The target is a transcriptional regulator from Eubacteriales.

Target sequence: MKEKLTGYLKMIGKNQGELAKILDIQENTLSFKINGKKDFKMSEMIAITKLIKTKLPNVTMDEIFFKQ

Starting nanobody, numbered sequentially along the chain: QVQLVESGGGLVQAGGSLRLSCAASGRTSSDYVYGWFRQAPGKEREIVGAITNQDGLTYYADSVRGRVTISRDYAQNTVYLQMNSLKPEDTAVYYCAAADADEFSFSNLFKDGYYWGQGTQVTVSS

Structure prediction before any mutation:
Amino acid sequence: MKEKLTGYLKMIGKNQGELAKILDIQENTLSFKINGKKDFKMSEMIAITKLIKTKLPNVTMDEIFFKQ
Amino acid sequence: QVQLVESGGGLVQAGGSLRLSCAASGRTSSDYVYGWFRQAPGKEREIVGAITNQDGLTYYADSVRGRVTISRDYAQNTVYLQMNSLKPEDTAVYYCAAADADEFSFSNLFKDGYYWGQGTQVTVSS
């Protein structure tokens, strides 16, 4: 999950700081979630998926969070 | 708070198709995620897939990917599970569930805090 999510963010030109702003959470909280130390809420996964789809419309929530 | 009723189960030949319905009533929310789960005899309940209420984003388990489609009828407050190319291994009780996207992570979708239907039996004969 970490590698896929980080890779997709890089592909759309976003970093973790920018994503934290979009989700309205602190950067350290986001870092914990990306590293698997805290779970994402479903609402956060939805927002991240919609963000990635703005440039990669065929990418699914599945591919970001759940597929190998 | 929300009541979920599954229907459409039954006996079907291998290779056949079946559409399950999940009617939602009572207090519903645009923030819900609806899930389809199944439990075969002697096995733990497993997710089949899910759909977000507001945005229609879908998830499918690997065991059914490519063979099922989850969709919504917003006017009737109903979630569908279309299953194609059915196999005897798909024999199970199928359950509809609802969870609040703001309160639950996806990893917790298998735990307490869901609203669950009573289930509908699907039997696939060889």

All structures and effects described here are computed predictions, with no experimental measurement behind them.

## Round 1: V33Y/A101I/S107H

The binder's Val33 in CDR1 and Ala101 and Ser107 in CDR3 have no assignable contacts, because the starting design cannot be placed reliably on the target. Given V33Y/A101I/S107H, the binder is predicted to bind worse. The enlarged variant cannot be placed either, so the structure offers no explanation.

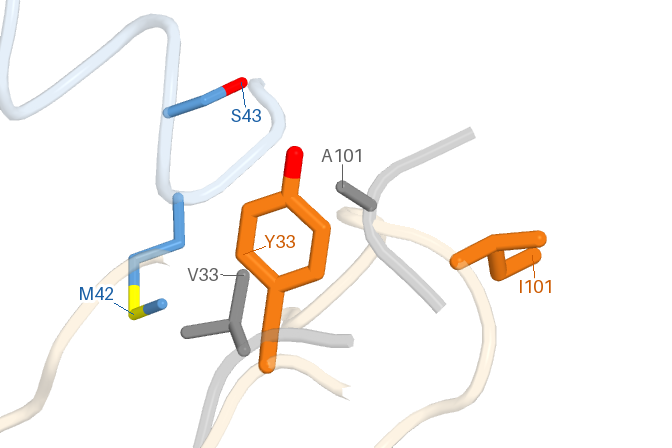
A101I and V33Y near target Met42 and Ser43, with the old binder overlaid on the new pose, old side chains gray, new ones orange and target residues blue. In every panel, a dashed line is a polar contact in that particular model; the text follows the consensus of the predictions, so the two can differ.

## Round 2: S107A

This mutation removes the hydroxyl of the binder's Ser107, whose partners are unknown. S107A is expected to leave binding about as it is. The pose stays uncertain, and the hydroxyl seems to matter little in this background.

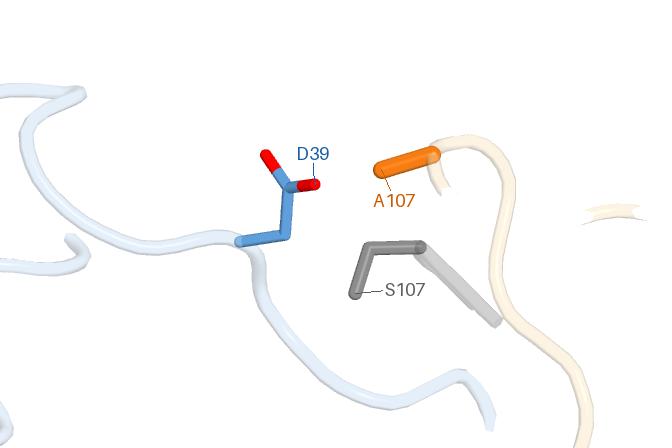
S107A near target Asp39, with the old binder overlaid on the new pose.

## Round 3: A101W/L109F

Aromatic rings replace Ala101 and Leu109 in CDR3, neither with known contacts. Once A101W/L109F is in the sequence, predicted affinity is lower. The added hydrophobic bulk produces no dependable binding mode, and the loss cannot be traced to either position.

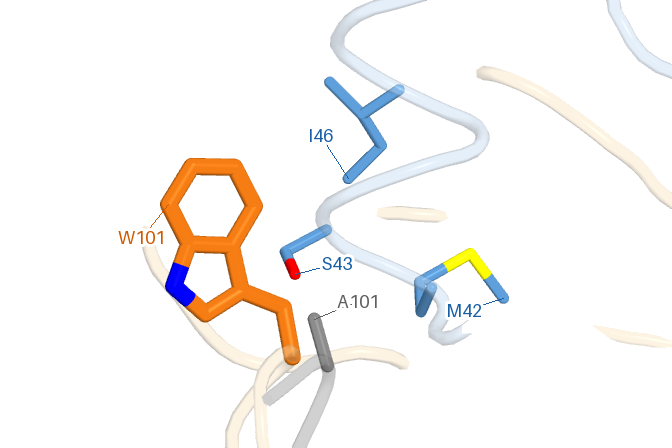
A101W with target Met42, Ser43 and Ile46.

## Round 4: D55S/Y59L/D102N

The binder gives up two negative charges, Asp55 in CDR2 and Asp102 in CDR3, and the ring of Tyr59 in CDR2, all without established partners. Under D55S/Y59L/D102N, modelled affinity holds roughly steady. With the pose still unresolved, this says little about their value in a formed interface.

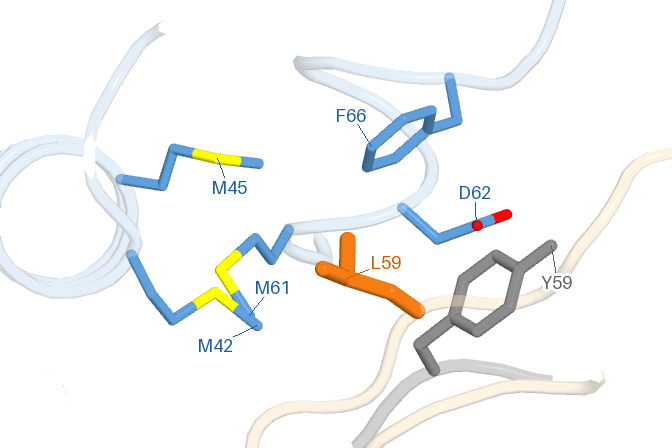
Y59L among target Met42, Met45, Met61, Asp62 and Phe66.

## Round 5: T52R/F104Y

Thr52 in CDR2 becomes long and positively charged, and Phe104 in CDR3 gains a hydroxyl. Neither has defined contacts beforehand. Checked in silico, T52R/F104Y looks like a downgrade. No trustworthy pose emerges to show why.

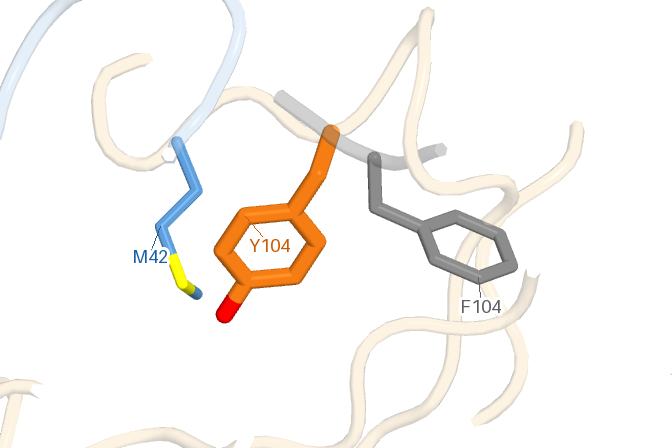
F104Y beside target Met42.

## Round 6: V33R/T52I

The binder's Val33 takes a charge and Thr52 turns hydrophobic, again with no known partners to lose. If the binder is given V33R/T52I, it is predicted to bind the target worse. Placement remains uncertain, though both positions have now appeared in two unfavorable variants each.

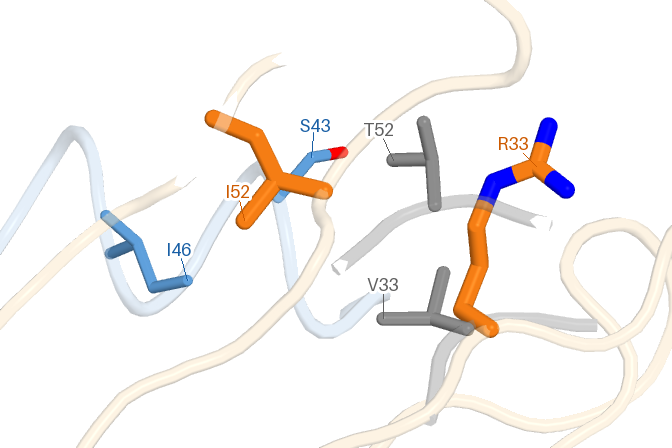
T52I and V33R near target Ser43 and Ile46, with the old binder overlaid on the new pose.

## Round 7: A101V/F106V

Valine enlarges Ala101 and shrinks Phe106, two CDR3 residues with undetermined contacts. A101V/F106V is expected to make little difference to binding. The variant has no settled pose, and the two effects could be small or could cancel.

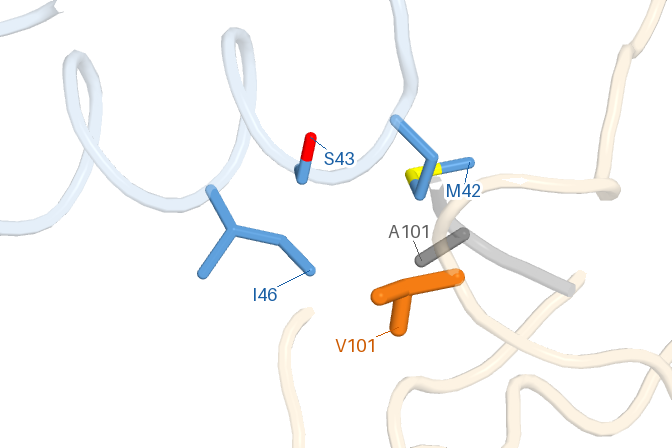
A101V with target Met42, Ser43 and Ile46.

## Round 8: S105T/F106N

In CDR3, Ser105 gains a methyl group and Phe106 becomes a small amide. Their original contacts are unknown. With S105T/F106N in the sequence, predicted affinity is about unchanged, and the starting design remains the current lead.

The variant does have a credible pose. Thr105 touches and hydrogen bonds to target Asp39. Asn106 lies against target Asp39, Met45 and Phe66, and hydrogen bonds to the backbone of Phe40 through both main chain and side chain. These bonds bring no clear gain, perhaps because an amide suits the nonpolar Met45 and Phe66 poorly.

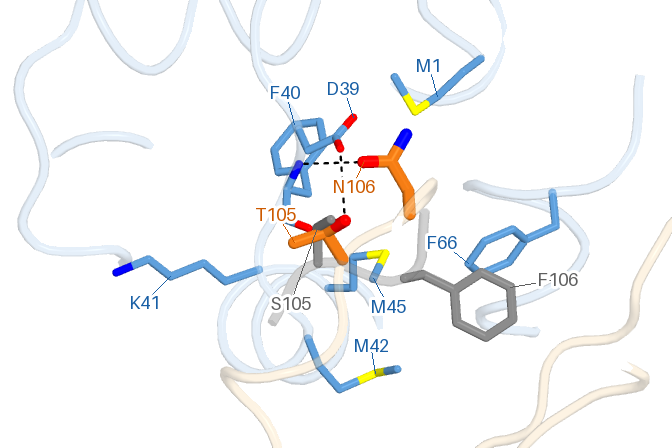
F106N and S105T with target Asp39, Phe40, Met45 and Phe66.

## Round 9: T52K/L57D/F106V

Opposite charges replace Thr52 and Leu57 in CDR2, and Phe106 in CDR3 becomes valine. The current lead gives no reliable contacts for them. Under T52K/L57D/F106V, computed affinity goes down. The pose is unresolved, but F106V was part of a neutral pair in round 7, which casts some suspicion on the new charges.

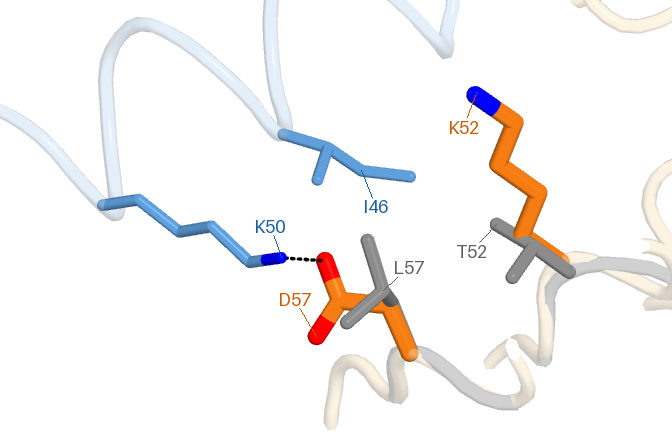
L57D and T52K near target Ile46 and Lys50, with the old binder overlaid on the new pose.

## Round 10: Q54A

Gln54 in CDR2, which has no identified partner, is trimmed to a methyl group. In silico, Q54A looks like a wash. Ala54 makes no consistent contact with the target, suggesting that this position points away from the interface.

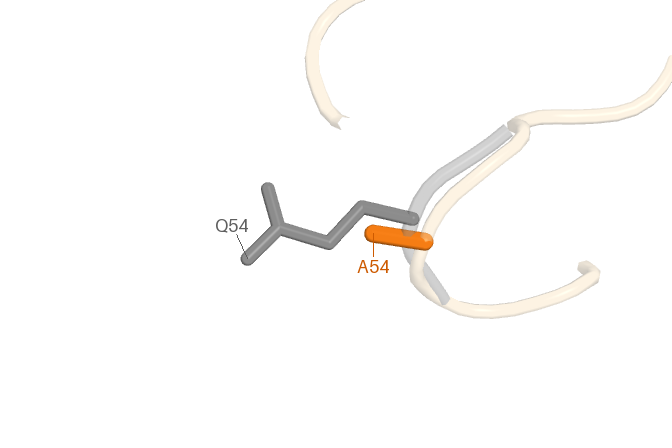
Q54A, with no target residue close enough to draw.

## Round 11: S105T/F106P

The binder's Ser105 and Phe106, still without assigned contacts, become threonine and proline. Given S105T/F106P, the binder is predicted to bind the target better, and this variant becomes the current lead.

Thr105 rests against target Asp39, and Pro106 against Met45 and Phe66. Round 8 differs only in having asparagine at 106, so proline is the favored partner for Thr105 despite making fewer hydrogen bonds. Its nonpolar ring probably suits this patch while also stiffening CDR3. Whether Thr105 is needed is untested.

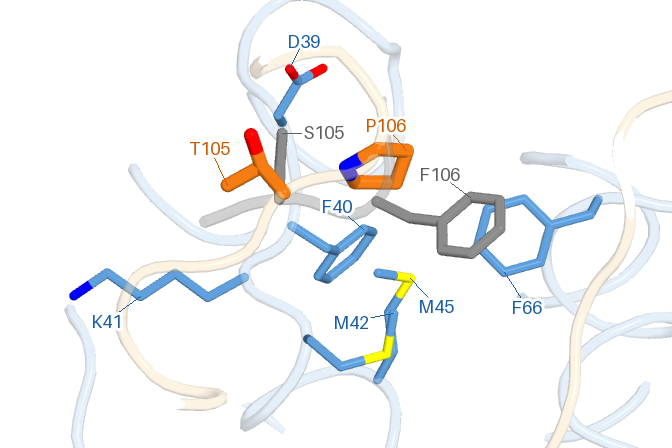
F106P and S105T with target Asp39, Phe40, Met45 and Phe66.

## Round 12: L57F

In the current lead, Leu57 of CDR2 touches target Ile46, Thr49 and Met61. L57F is expected to improve binding greatly, and it is carried forward.

Phe57 keeps those partners and also reaches target Lys50 and Lys53. The broader ring likely covers more of this helical surface, including the nonpolar stems of the lysines. As the only mutation in the round, it accounts for the gain.

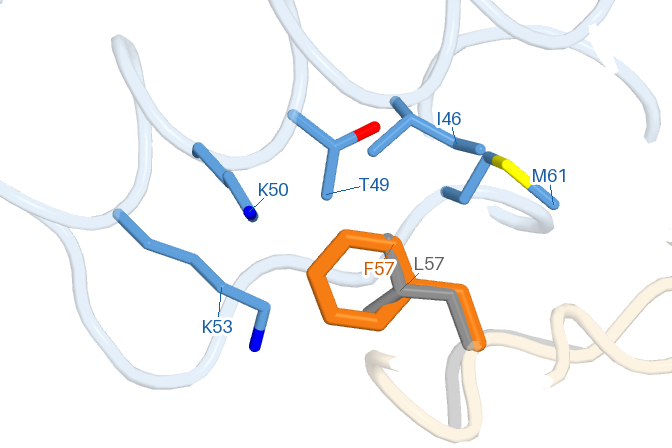
L57F with target Ile46, Thr49, Lys50, Lys53 and Met61.

## Round 13: V33F/F57R

The binder's Val33 touches target Met42, while Phe57 covers Ile46, Thr49, Lys50, Lys53 and Met61. Once V33F/F57R is in the sequence, predicted affinity is far lower.

The binder can no longer be placed with confidence. Arginine plausibly costs the ring's hydrophobic contact and brings positive charge near two target lysines. Phe33 may add crowding, and the effects cannot be separated.

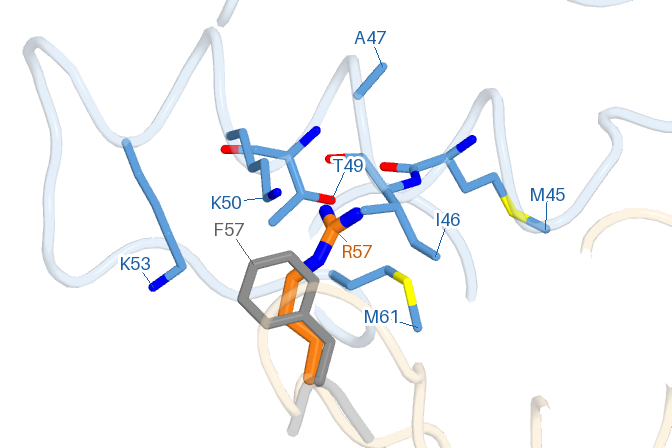
F57R near target Ile46, Thr49, Lys50, Lys53 and Met61, with the variant overlaid on the earlier design's pose.

## Round 14: V33I/T52V/D102W

The binder's Val33 and Thr52 both contact target Met42, Thr52 also meets Ile46, and Asp102 hydrogen bonds to Ser43. Under V33I/T52V/D102W, modelled affinity falls sharply.

The defined pose disappears. Tryptophan is the most drastic change and may not fit beside target Ser43, but the extra carbon at 33 or the missing hydroxyl at 52 could also contribute.

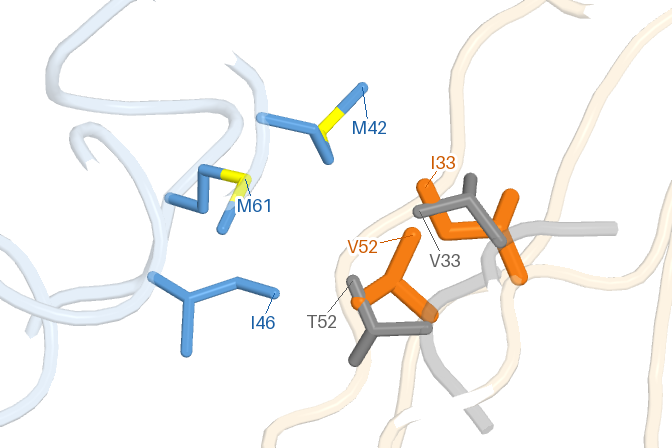
T52V and V33I near target Met42, Ile46 and Met61.

## Round 15: T52F/Y59W

In CDR2, Thr52 sits against target Met42 and Ile46, and Tyr59 against Met42, Met61, Asp62 and Phe66. Checked in silico, T52F/Y59W looks like a major downgrade.

Again the binding mode becomes uncertain. Two larger rings may be too much around target Met42, though either could be responsible alone.

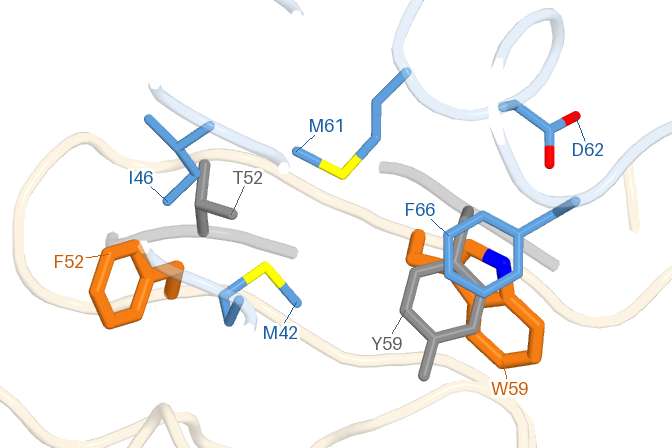
Y59W and T52F with target Met42, Ile46, Met61, Asp62 and Phe66.

## Round 16: A101S/D102G/Y114K

In CDR3, Ala101 touches target Met42 and Ser43, with main-chain hydrogen bonding to them. Asp102 hydrogen bonds to Ser43, and Tyr114 has no regular partner. If the binder is given A101S/D102G/Y114K, it is predicted to bind better, and all three mutations join the current lead.

Ser101 only grazes target Met42, Gly102 only grazes Ser43, and Lys114 stays off the target. Elsewhere, the binder's Glu103 gains contact with target Lys41, Pro106 with Met42, and framework Asp62 hydrogen bonds to target Gln68. The binder's Val33 loses Met42, and Ser107 loses its bond to target Asp39. Glycine may let the loop settle differently, but no mutation is isolated.

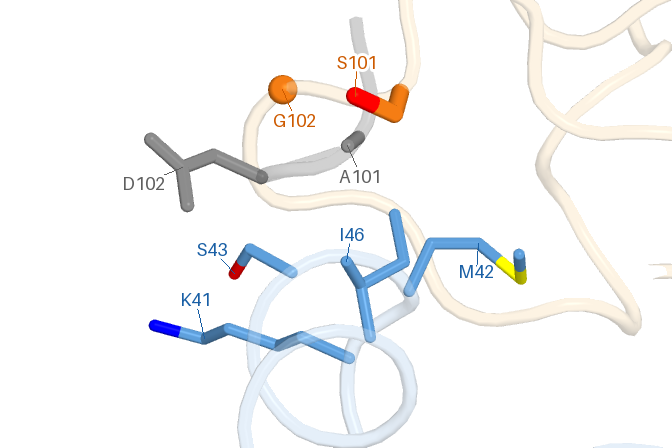
A101S and D102G with target Lys41, Met42, Ser43 and Ile46.

## Round 17: T52L/Y59F

The binder's Thr52 now touches target Ile46, and Tyr59 still meets Met42, Met61, Asp62 and Phe66. T52L/Y59F, which removes both hydroxyls, is expected to weaken binding severely.

Leu52 spreads over target Met42, Ile46 and Met61, while Phe59 retains only Asp62 and Phe66. The binder's Ser107 regains its bond to target Asp39, but Asp55 loses Lys50 and Thr58 loses its backbone bond to target Asp62. Leucine may take space the neighboring ring needs and shift CDR2, although the lost hydroxyls could matter too.

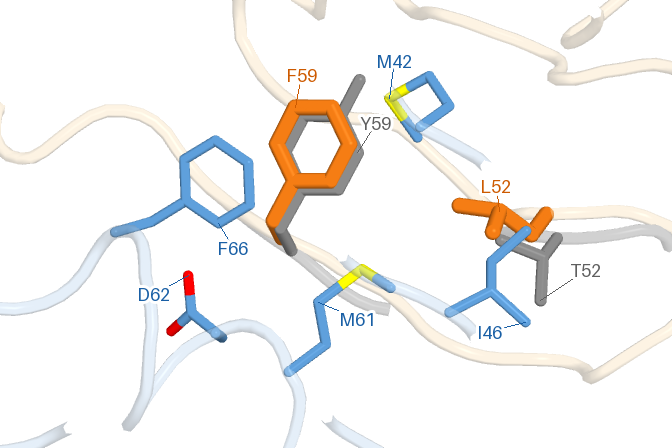
Y59F and T52L with target Met42, Ile46, Met61, Asp62 and Phe66.

## Round 18: Y34F/G102D/G113I

Tyr34 in CDR1 and Gly113 in CDR3 make no sustained target contact, and Gly102 brushes target Ser43. With Y34F/G102D/G113I in the sequence, predicted affinity is much lower.

None of the new residues engages the target consistently. The binder's Thr52, Ser101 and Phe104 gain contact with target Met42, but Thr52 loses Ile46, Asp55 loses Lys50 and Tyr59 loses Met61. The harm appears indirect, possibly because replacing two glycines reshapes CDR3 and shifts the binder, though Y34F cannot be excluded.

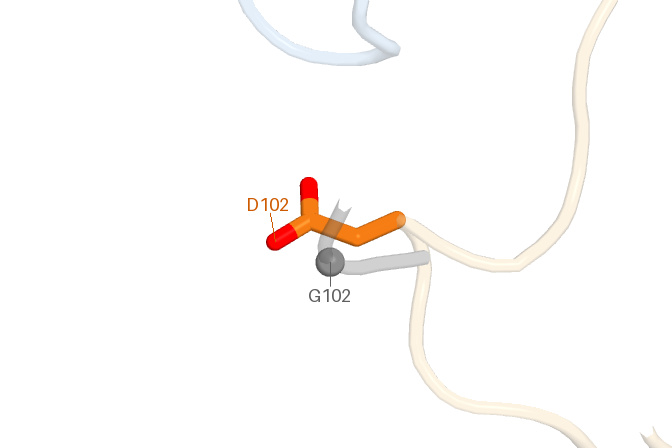
G102D, with the old binder overlaid on the new pose and no target residue close enough to draw.

## What the predictions favor

The best design comes from round 16 and carries L57F/A101S/D102G/S105T/F106P/Y114K. It is predicted to bind far better than the start, with a confidently modelled interface.

Final sequence: QVQLVESGGGLVQAGGSLRLSCAASGRTSSDYVYGWFRQAPGKEREIVGAITNQDGFTYYADSVRGRVTISRDYAQNTVYLQMNSLKPEDTAVYYCAAADSGEFTPSNLFKDGKYWGQGTQVTVSS

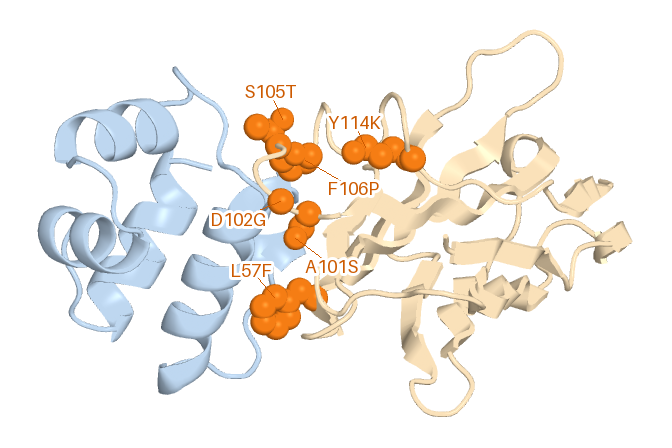
The whole final complex, target pale blue and binder pale orange, with side chains that differ from the start as orange spheres.

The predictions favor close nonpolar coverage of the target's helical face. The best evidence is for phenylalanine at binder position 57, across target Ile46, Thr49, Lys50, Lys53 and Met61, and for proline at 106, against Met42, Met45 and Phe66. The binder's Tyr59 spans target Met42, Met61, Asp62 and Phe66, while Leu109 adds to the cover on Met42 and the small Thr52 meets Ile46.

Polar contacts surround this core, though their individual worth is untested. The binder's Asp55 and Glu103 form salt bridges with target Lys50 and Lys41. Target Asp62 pairs with framework Arg65 and hydrogen bonds to the backbones of binder Thr58 and Tyr60. The binder's own Asp62 bonds to target Gln68, its Phe104 backbone bonds to that of Met42, and Thr105 lies along Asp39 and Phe40.

The predictions favor keeping Val33, Thr52 and Tyr59 in the binder, along with small residues at 101 and 102 and glycine at 113. Every variant altering 33 or 52 fares worse, as does each with a charge at 57, although all carry other mutations. Extra bulk near target Met42 and Ser43 is best avoided, as is any new contact that pulls CDR2 away from Lys50, Met61 and Asp62.